Side-chain swaps in a minibinder against a DUF6891 protein

The target was a DUF6891 domain-containing protein from Ajellomycetaceae.

Target sequence: MSQETQEHVRQMARWQVKSGFWTLTDLIDRAADAIDCEEDMSPVQAKRIARQIVIPLWEEQLTTQQSWAQEQTIAEKLERAFESLQRNHGIITRMNFACCRTCGVSEIGEDRDDEDETVGFAFFHEQTTEGFVEYPGSNIMVYYGTFPRSKVKAADVAGTVVRVLRRGRLSVEWNGETSRAIEVKCEEWRKRLMVQEGDSEEDDSDYDSEDEAEEDSEAEAEIAAGDEIELCDEELAGLVQEDSQTS

Starting binder: MSKKKYTEEEIIEKIEKILKKYPDKLNSEEAVEEILDVSGRHPPSYKIYSKVAKKYGVSLDALLRLKFLARERYDKNIPSEDEPLIFLFR

The predicted pose of the binder on its target:
């Protein structure tokens, strides 16, 4: 594996580990997928290398978080505010949801429960998470909108989100226009890792499908040119060169 | 903000022009505005920035910070054509 690929995958894994939004298993799988996109190797070999990259970063984060004070973090304040929006305001909320805004808007309606009479949604996506984890002091960009048959406007949803976030003692900026995201100040993101019982077990169950992944290297200029976040799930078929899929 | 997808060579050339225009001002408002055209909806990959940094002897960290500043500006704005897609799948 090239040193460039290793450095890129490590950079990706580092912010994803530090974000606290994924399990160890998920992080290993994401790193293996990133390796498989850039290197010609079996899925089993890619996963083995992914473990070599991710596990040290995970262990470093476990050590780092032991030093954190027990006071309420920005992550905890945000979680509580998002829960309140769901329980008390009919607004579906998600954190670190989807790869980009377009995917998040498309997908968040799939979680809608007709019984709740939900009027709107609010979320931030994975690319926002990368920003505020990698660059301390960067704002959290919260996107919002309404569902069909909603009795409220998108601006009303945003206003409610801002009010609830501020009651949660978060520092929030929004200019009142639906052309702008809601911005939550985040000096330092601290979220404890999600430790599972299976995280320490040996993983020898990935043996039967490893040979087929190497046949999917079709002509994909966009993927070959970049493994950036622009390859969101909505553009999953973006391995082709046509503008509608790779753009 | 560009709607066009650029080739790798076009992206590298655009970044080169920015580097030459702002040799000591990569974090300036002007540099951020110009990189936004390159990094907008479809930002270049990490590997492209790594190649540019090596080719022109510029700090990769400085380029990645410029990329991030441009992305932050892009992310603050919600274009009207990006109305919730949930209404489009009815």
């Amino acid at each position: 594996m090239s040193q460039e690929t290793q450095e890129h995958v490590r950079q990706m894994a580092r912010w994803q580990v530090k974000s606290g939004f994924w399990t160890l298993t998920d992080l290993i799988d994401r790193a293996a997928d990133a390796i498989d996109c850039e290197e010609d190797m079996s899925p089993v070999q890619a996963k083995r290398i992914a473990r070599q990259i991710v596990i040290p970063l995970w262990e470093e984060q476990l050590t780092t978080q032991q030093s954190w004070a027990q006071e309420q973090t920005i992550a905890e304040k945000l979680e509580r505010a998002f829960e309140s929006l769901q329980r008390n305001h009919g607004i579906i909320t998600r954190m670190n949801f989807a790869c980009c805004r377009t995917c998040g808007v498309s997908e968040i309606g799939e979680d809608r429960d007709d019984e709740d009479e939900t009027v709107g949604f609010a979320f931030f996506h994975e690319q926002t998470t990368e920003g505020f984890v990698e660059y301390p002091g960067s704002n959290i960009m919260v996107y919002y909108g309404t569902f069909p048959r909603s009795k409220v406007k998108a601006a009303d949803v945003a206003g409610t989100v801002v009010r609830v976030l501020r009651r949660g003692r978060l520092s929030v900026e929004w200019n009142g226009e639906t052309s702008r995201a809601i911005e939550v100040k985040c000096e330092e993101w601290r979220k404890r890792l999600m430790v599972q019982e299976g995280d320490s077990e040996e993983d020898d169950s990935d043996y039967d499908s490893e040979d087929e992944a190497e046949e999917d290297s079709e002509a994909e200029a966009e993927i070959a040119a970049g493994d950036e976040i622009e390859l969101c799930d909505e553009e999953l078929a973006g391995l082709v060169q046509e503008d509608s899929q790779t753009s | 903000m560009s709607k066009k997808k650029y080739t790798e060579e076009e992206i590298i050339e655009k970044i080169e022009k920015i580097l030459k225009k702002y040799p000591d001002k990569l974090n300036s408002e002007e540099a951020v505005e110009e990189i936004l055209d390159v990094s907008g909806r479809h930002p270049p990959s990490y590997k492209i920035y790594s190649k540019v940094a090596k080719k022109y002897g510029v700090s990769l960290d400085a380029l990645l910070r410029l990329k991030f500043l441009a992305r932050e500006r892009y992310d603050k704005n919600i274009p009207s054509e990006d109305e919730p897609l949930i209404f489009l799948f009815r």

The structures and binding effects described here, however plausible, were all computed rather than measured.

The first round swapped the binder's lysine 76 to leucine, isoleucine 78 to valine, leucine 85 to asparagine and phenylalanine 89 to proline. This variant was predicted to bind far worse than the starting design, which remained the reference. Lys76 had lain against target Met141 and Glu183, and Ile78 against target Tyr143, Tyr144, Ser179 and Arg180. Shortening both may have loosened that patch, but the variant could not be placed reliably.

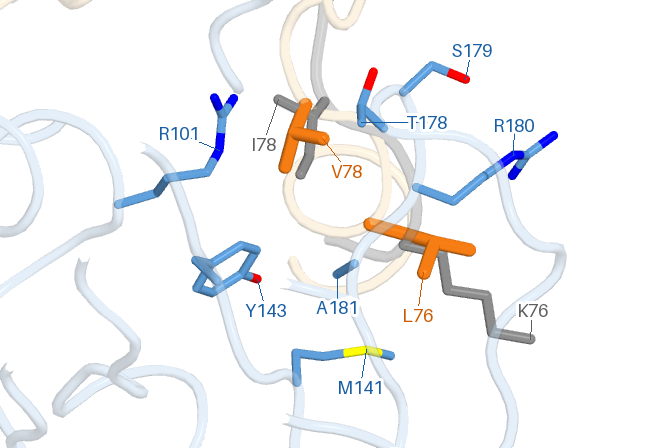
Isoleucine 78 to valine and lysine 76 to leucine, with old side chains gray, new ones orange, and target residues including Met141 and Tyr143 blue. The close-ups each come from a single predicted structure, whose polar contacts are dashed; a bond that most other predictions lack is treated as absent in the text.

Next came phenylalanine 68 to histidine and phenylalanine 87 to tyrosine, which rendered the binder more potent in the prediction. On binder helix 4, His68 still packed against target Gly131 and Tyr135 and now hydrogen bonded to Ser138, so a polar ring plausibly suited this spot. However, the binder also shifted and its residue 87 left target Pro148, so the credit was uncertain. Both swaps entered the reference.

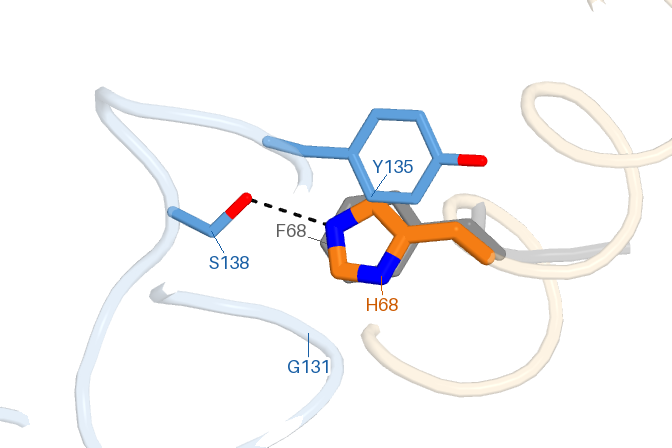
Phenylalanine 68 to histidine, with target Gly131, Tyr135 and Ser138.

Swapping isoleucine 78 to alanine and proline 79 to glutamate pushed predicted binding downward. In the binder's loop after helix 4, Ala78 kept the backbone hydrogen bond to target Ser179 but no longer reached Tyr143, Tyr144 or Ala181. Glu79 settled against target Ser179, and the binder sat differently. A methyl group was probably too small to cover the tyrosines.

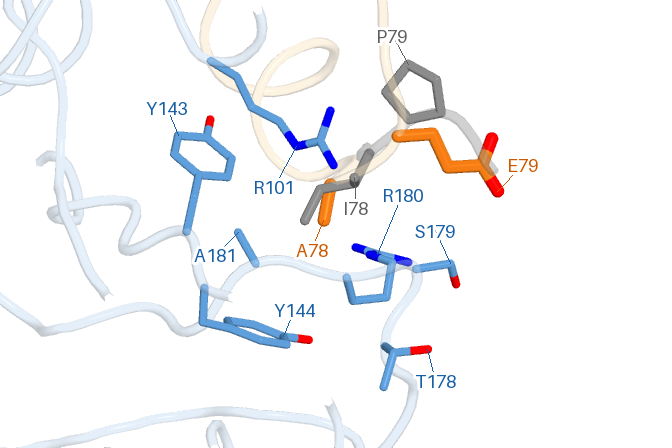
Isoleucine 78 to alanine and proline 79 to glutamate, near target Tyr143, Tyr144 and Ser179.

Arginine 41 to asparagine, arginine 71 to aspartate, aspartate 75 to alanine and glutamate 81 to tyrosine were together predicted to be a large setback. Binder Arg71 had made a hydrogen bond to target Gln127 and a salt bridge to Glu234, which an aspartate might repel. With four swaps and no trustworthy complex, that remained a guess.

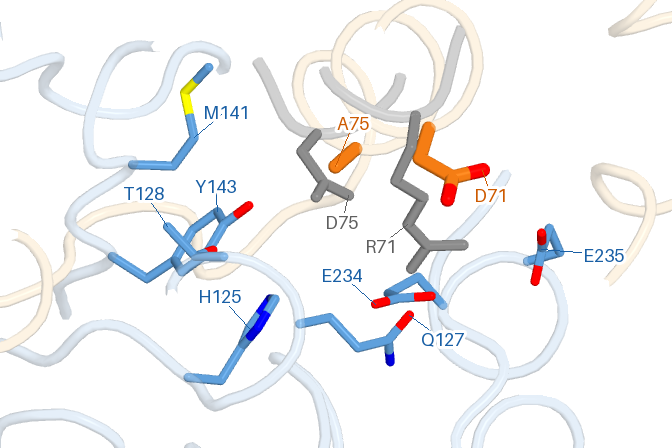
Aspartate 75 to alanine and arginine 71 to aspartate, overlaid on the earlier pose near target Gln127, Tyr143 and Glu234.

With tyrosine 74 to phenylalanine, lysine 76 to phenylalanine, asparagine 77 to glutamine and aspartate 82 to threonine, the binder was expected to engage far less readily. Only Lys76 had made substantial contacts. A rigid ring may have fitted poorly where its flexible chain met target Met141 and Glu183, though the new arrangement was unresolved.

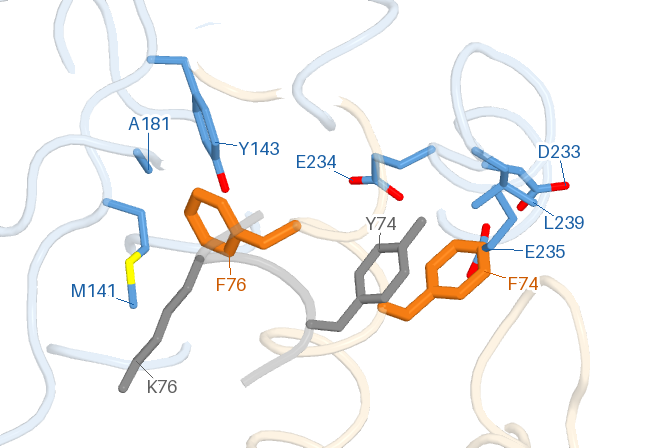
Lysine 76 and tyrosine 74, each to phenylalanine, overlaid on the earlier pose near target Met141 and Glu234.

Another round combined serine 50 to proline, leucine 64 to phenylalanine, histidine 68 to arginine and tyrosine 87 to aspartate. The variant was modelled as binding far worse, with no dependable placement. Arginine may have been too long for the histidine's seat by target Gly131, Tyr135 and Ser138, and proline could also have disturbed binder helix 3.

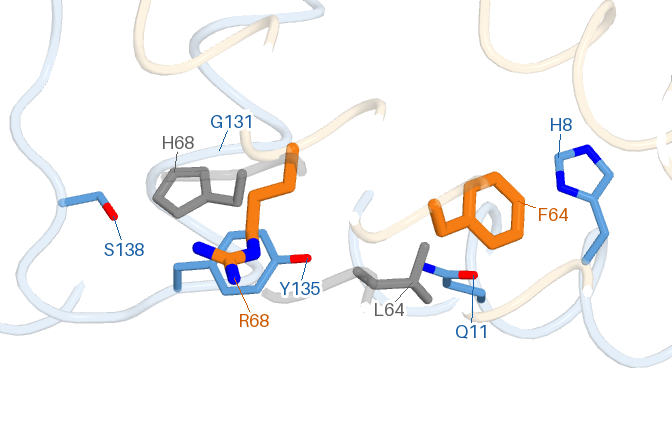
Histidine 68 to arginine and leucine 64 to phenylalanine, near target Gly131, Tyr135 and Ser138.

Histidine 68 to arginine, glutamate 72 to arginine, asparagine 77 to glutamine and proline 79 to valine left the binder far less potent by computation. Binder Glu72 had touched target Met141 and hydrogen bonded to the backbone of Asn139. No clear binding mode emerged, but two long cations one helical turn apart could have spoiled both this contact and the histidine's.

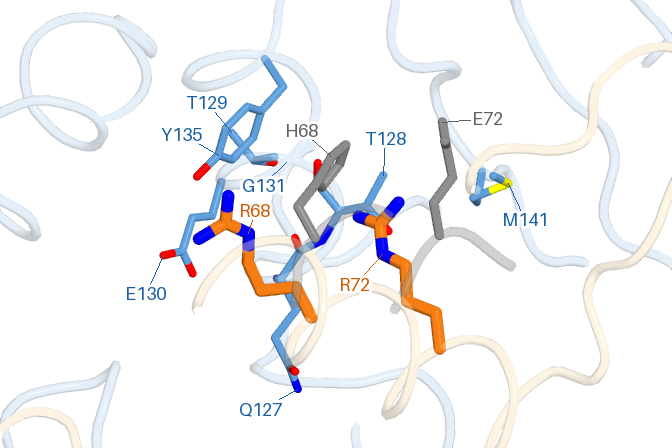
Histidine 68 and glutamate 72, each to arginine, overlaid on the earlier pose near target Tyr135 and Met141.

Arginine 71 to glutamine with isoleucine 78 to asparagine drove predicted binding sharply downward. Ile78 had nestled among target Arg101, Tyr143, Tyr144 and the Ser179 to Ala181 loop, where a polar amide would likely be a poor substitute for hydrocarbon. Glutamine also removed the charge that had paired with target Glu234. The resulting structure was too uncertain to separate these effects.

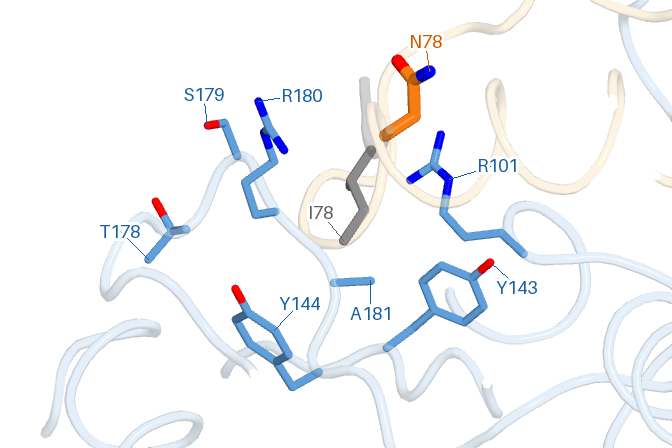
Isoleucine 78 to asparagine, near target Arg101, Tyr143 and Tyr144.

Lysine 76 to tryptophan with glutamate 81 to aspartate was a severe predicted setback, leaving the binder's position in doubt. Binder Glu81 had made no lasting contact, so suspicion fell on the bulky indole replacing a slender chain beside target Met141 and Glu183.

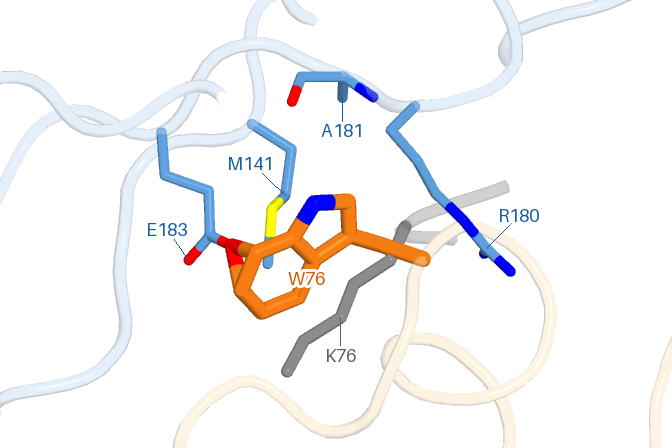
Lysine 76 to tryptophan, near target Met141 and Glu183.

After serine 39 to threonine and proline 79 to alanine, the binder was expected to bind less readily. Its residue 39 had no stable target contact either way, while residue 79 went from grazing target Arg101 to grazing Ser179. The binder shifted, losing its Arg71 bridge to target Glu234, and its Lys54 replaced Lys47 at target Glu4. The local contacts did not explain the decline, though proline may have stiffened the loop.

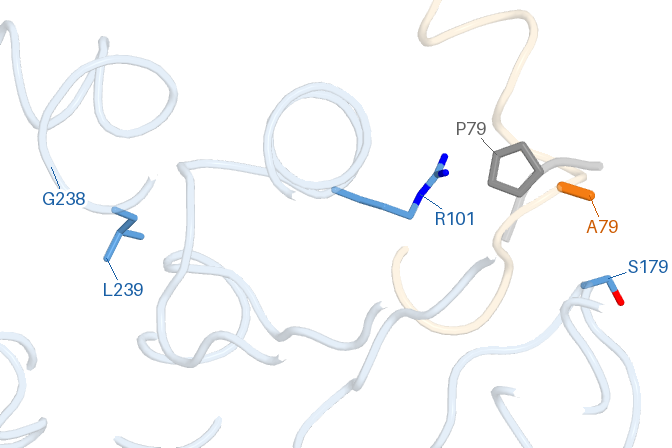
Proline 79 to alanine, near target Arg101 and Ser179.

The variant with tyrosine 46 to phenylalanine, lysine 76 to asparagine, glutamate 81 to glutamine and leucine 85 to isoleucine was predicted to bind far worse. Phenylalanine preserved the ring that had rested on target His8 and Gln11, whereas asparagine lacked lysine's reach toward target Met141 and Glu183. That made position 76 the likelier culprit, without a credible complex to confirm it.

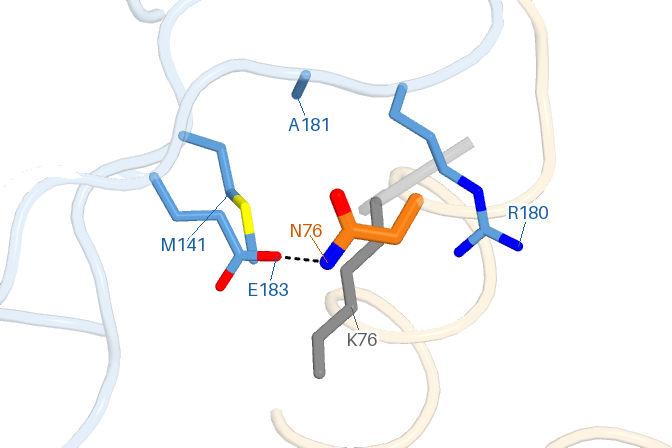
Lysine 76 to asparagine, near target Met141 and Glu183.

Leucine 64 to phenylalanine and aspartate 82 to asparagine made the modelled binder less potent. Its residue 64 held target Tyr135 through a backbone hydrogen bond both before and after, and residue 82 had no steady partner in either form. The cost may have been indirect, since a shift parted binder Lys47 from target Glu4 and binder Arg71 from target Glu234.

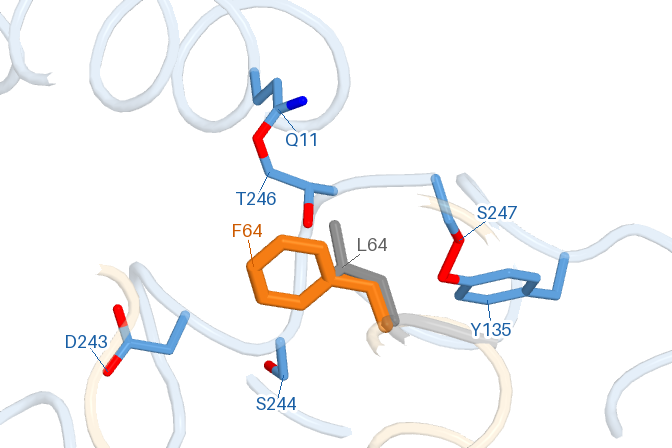
Leucine 64 to phenylalanine, near target Gln11 and Tyr135.

Lysine 47 to proline, lysine 76 to serine, proline 79 to tyrosine and proline 84 to leucine sent computed binding steeply downward. Proline removed the charge that had bridged to target Glu38 and risked kinking binder helix 3, while serine was probably too short to cover target Met141. The new contacts could not be read with confidence.

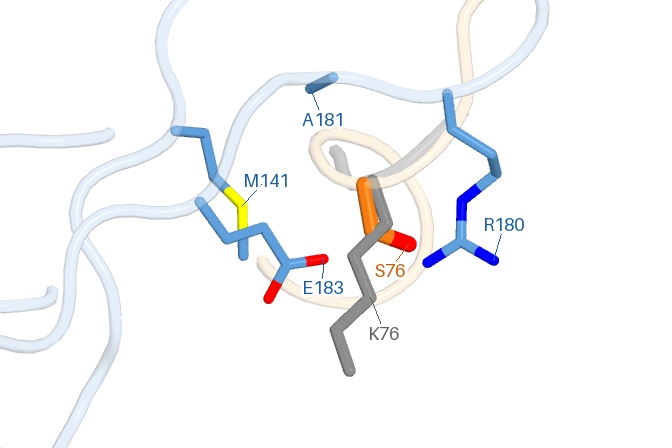
Lysine 76 to serine, near target Met141 and Glu183.

Tyrosine 46 to histidine, arginine 65 to glutamate, arginine 71 to glutamine and serine 80 to proline were predicted to be a wash, and were not kept. His46 still met target His8, and Glu65 stayed against target Tyr135. Gln71 lost the bridge to target Glu234 and only brushed Gln127, while binder Asp82 gained a bridge to target Arg101. Tolerance of Gln71 here suggested that Asn78 had caused their earlier joint failure.

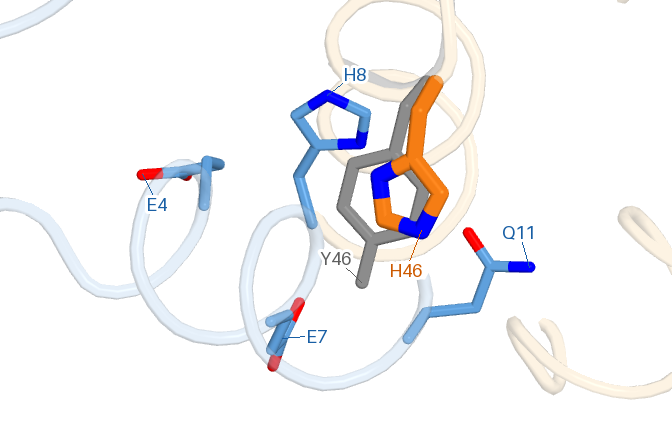
Tyrosine 46 to histidine, near target Glu7, His8 and Gln11.

Given isoleucine 78 to valine and glutamate 83 to arginine, the binder was predicted to engage less readily. Val78, just one carbon smaller, lost target Arg101 and Tyr144. Arg83 made new contacts with target Thr178 and Ser179, and the binder adopted a different orientation. Thinner packing at position 78 was again a plausible cause.

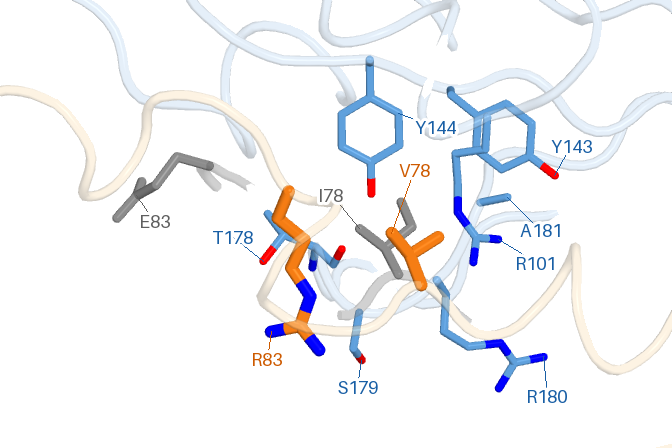
Isoleucine 78 to valine and glutamate 83 to arginine, near target Tyr144, Thr178 and Ser179.

A variant carrying tyrosine 46 to threonine, glutamate 72 to glutamine, lysine 76 to methionine and tyrosine 87 to lysine was computed to bind about the same, so the reference stood. Thr46 hydrogen bonded to target His8, and Gln72 preserved glutamate's contacts. Met76 lost target Glu183 but kept Met141 and the backbone bonds to Arg180 and Ala181. A long, flexible chain thus seemed to matter more than charge, although salt bridges also changed elsewhere.

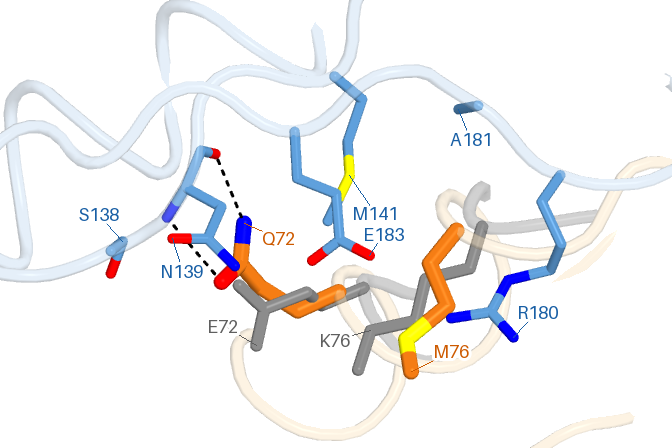
Lysine 76 to methionine and glutamate 72 to glutamine, near target Asn139, Met141 and Glu183.

Serine 39 to glutamate, lysine 47 to phenylalanine, lysine 76 to arginine and serine 80 to asparagine raised the binder's predicted potency. Phe47 traded a salt bridge for broader packing across target Glu4, Thr5, His8 and Glu38. Arg76 kept target Met141 and formed a salt bridge with Glu183, despite approaching the like-charged Arg180. Elsewhere, binder Lys54 gained a bridge to target Glu4 and binder Arg71 lost its own. Glu39 and Asn80 made no persistent contact, so Phe47 and Arg76 were the likelier contributors. All four swaps entered the reference.

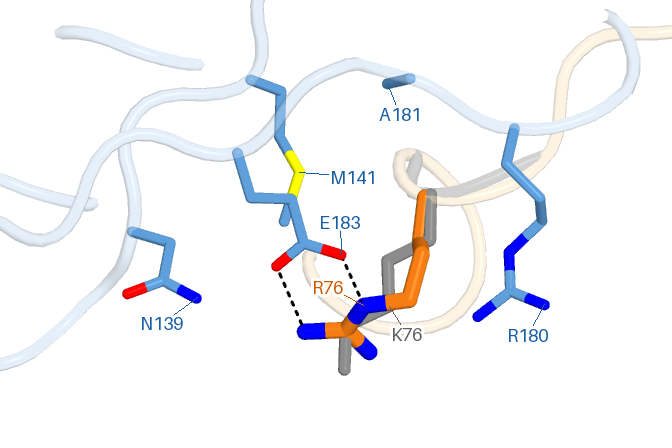
Lysine 76 to arginine, near target Met141, Arg180 and Glu183.

Tyrosine 46 to phenylalanine, proline 79 to alanine, isoleucine 86 to threonine and arginine 90 to methionine left predicted binding about where it was, and none was kept. Phe46 packed against target Glu7 and His8, suggesting that the hydroxyl was dispensable. Ala79 gave up target Arg101 and Met90 lost a hydrogen bond to target Ser106, at no evident net cost.

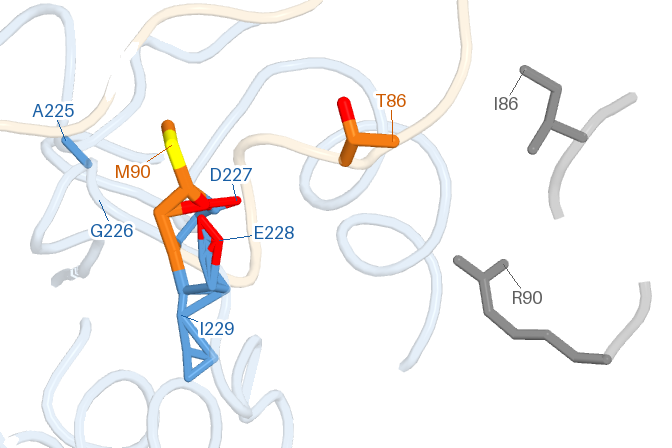
Arginine 90 to methionine and isoleucine 86 to threonine, with the old binder overlaid on the new pose near target Ala225 through Ile229.

The best design carried Glu39, Phe47, His68, Arg76, Asn80 and Tyr87. It was predicted to bind far better than the start, with a confidently modelled interface.

Final binder: MSKKKYTEEEIIEKIEKILKKYPDKLNSEEAVEEILDVEGRHPPSYFIYSKVAKKYGVSLDALLRLKHLARERYDRNIPNEDEPLIYLFR

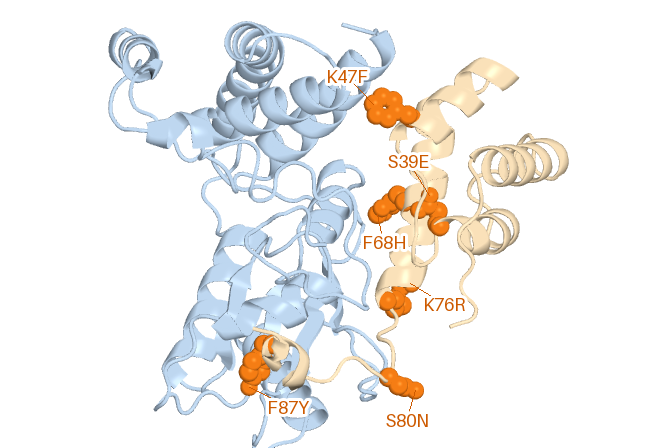
The final complex, with the target pale blue, the binder pale orange and side chains that differ from the start as orange spheres.

The predictions favored a binder anchored by helix 4 and the following loop. They preferred isoleucine at 78 against target Tyr143 and Tyr144, and a long, flexible side chain at 76 across target Met141, with arginine also pairing with Glu183. Both positions made backbone bonds to the target's Ser179 to Ala181 loop. They also favored histidine at 68 by target Tyr135 and Ser138, glutamate or glutamine at 72 by target Asn139, and phenylalanine at 47 against the target's N-terminal helix, while position 46 was permissive. They disfavored smaller or polar residues at 78, short, branched or aromatic ones at 76, arginine at 68 and prolines in helix 3. Because every round combined swaps, each of these preferences remained an inference.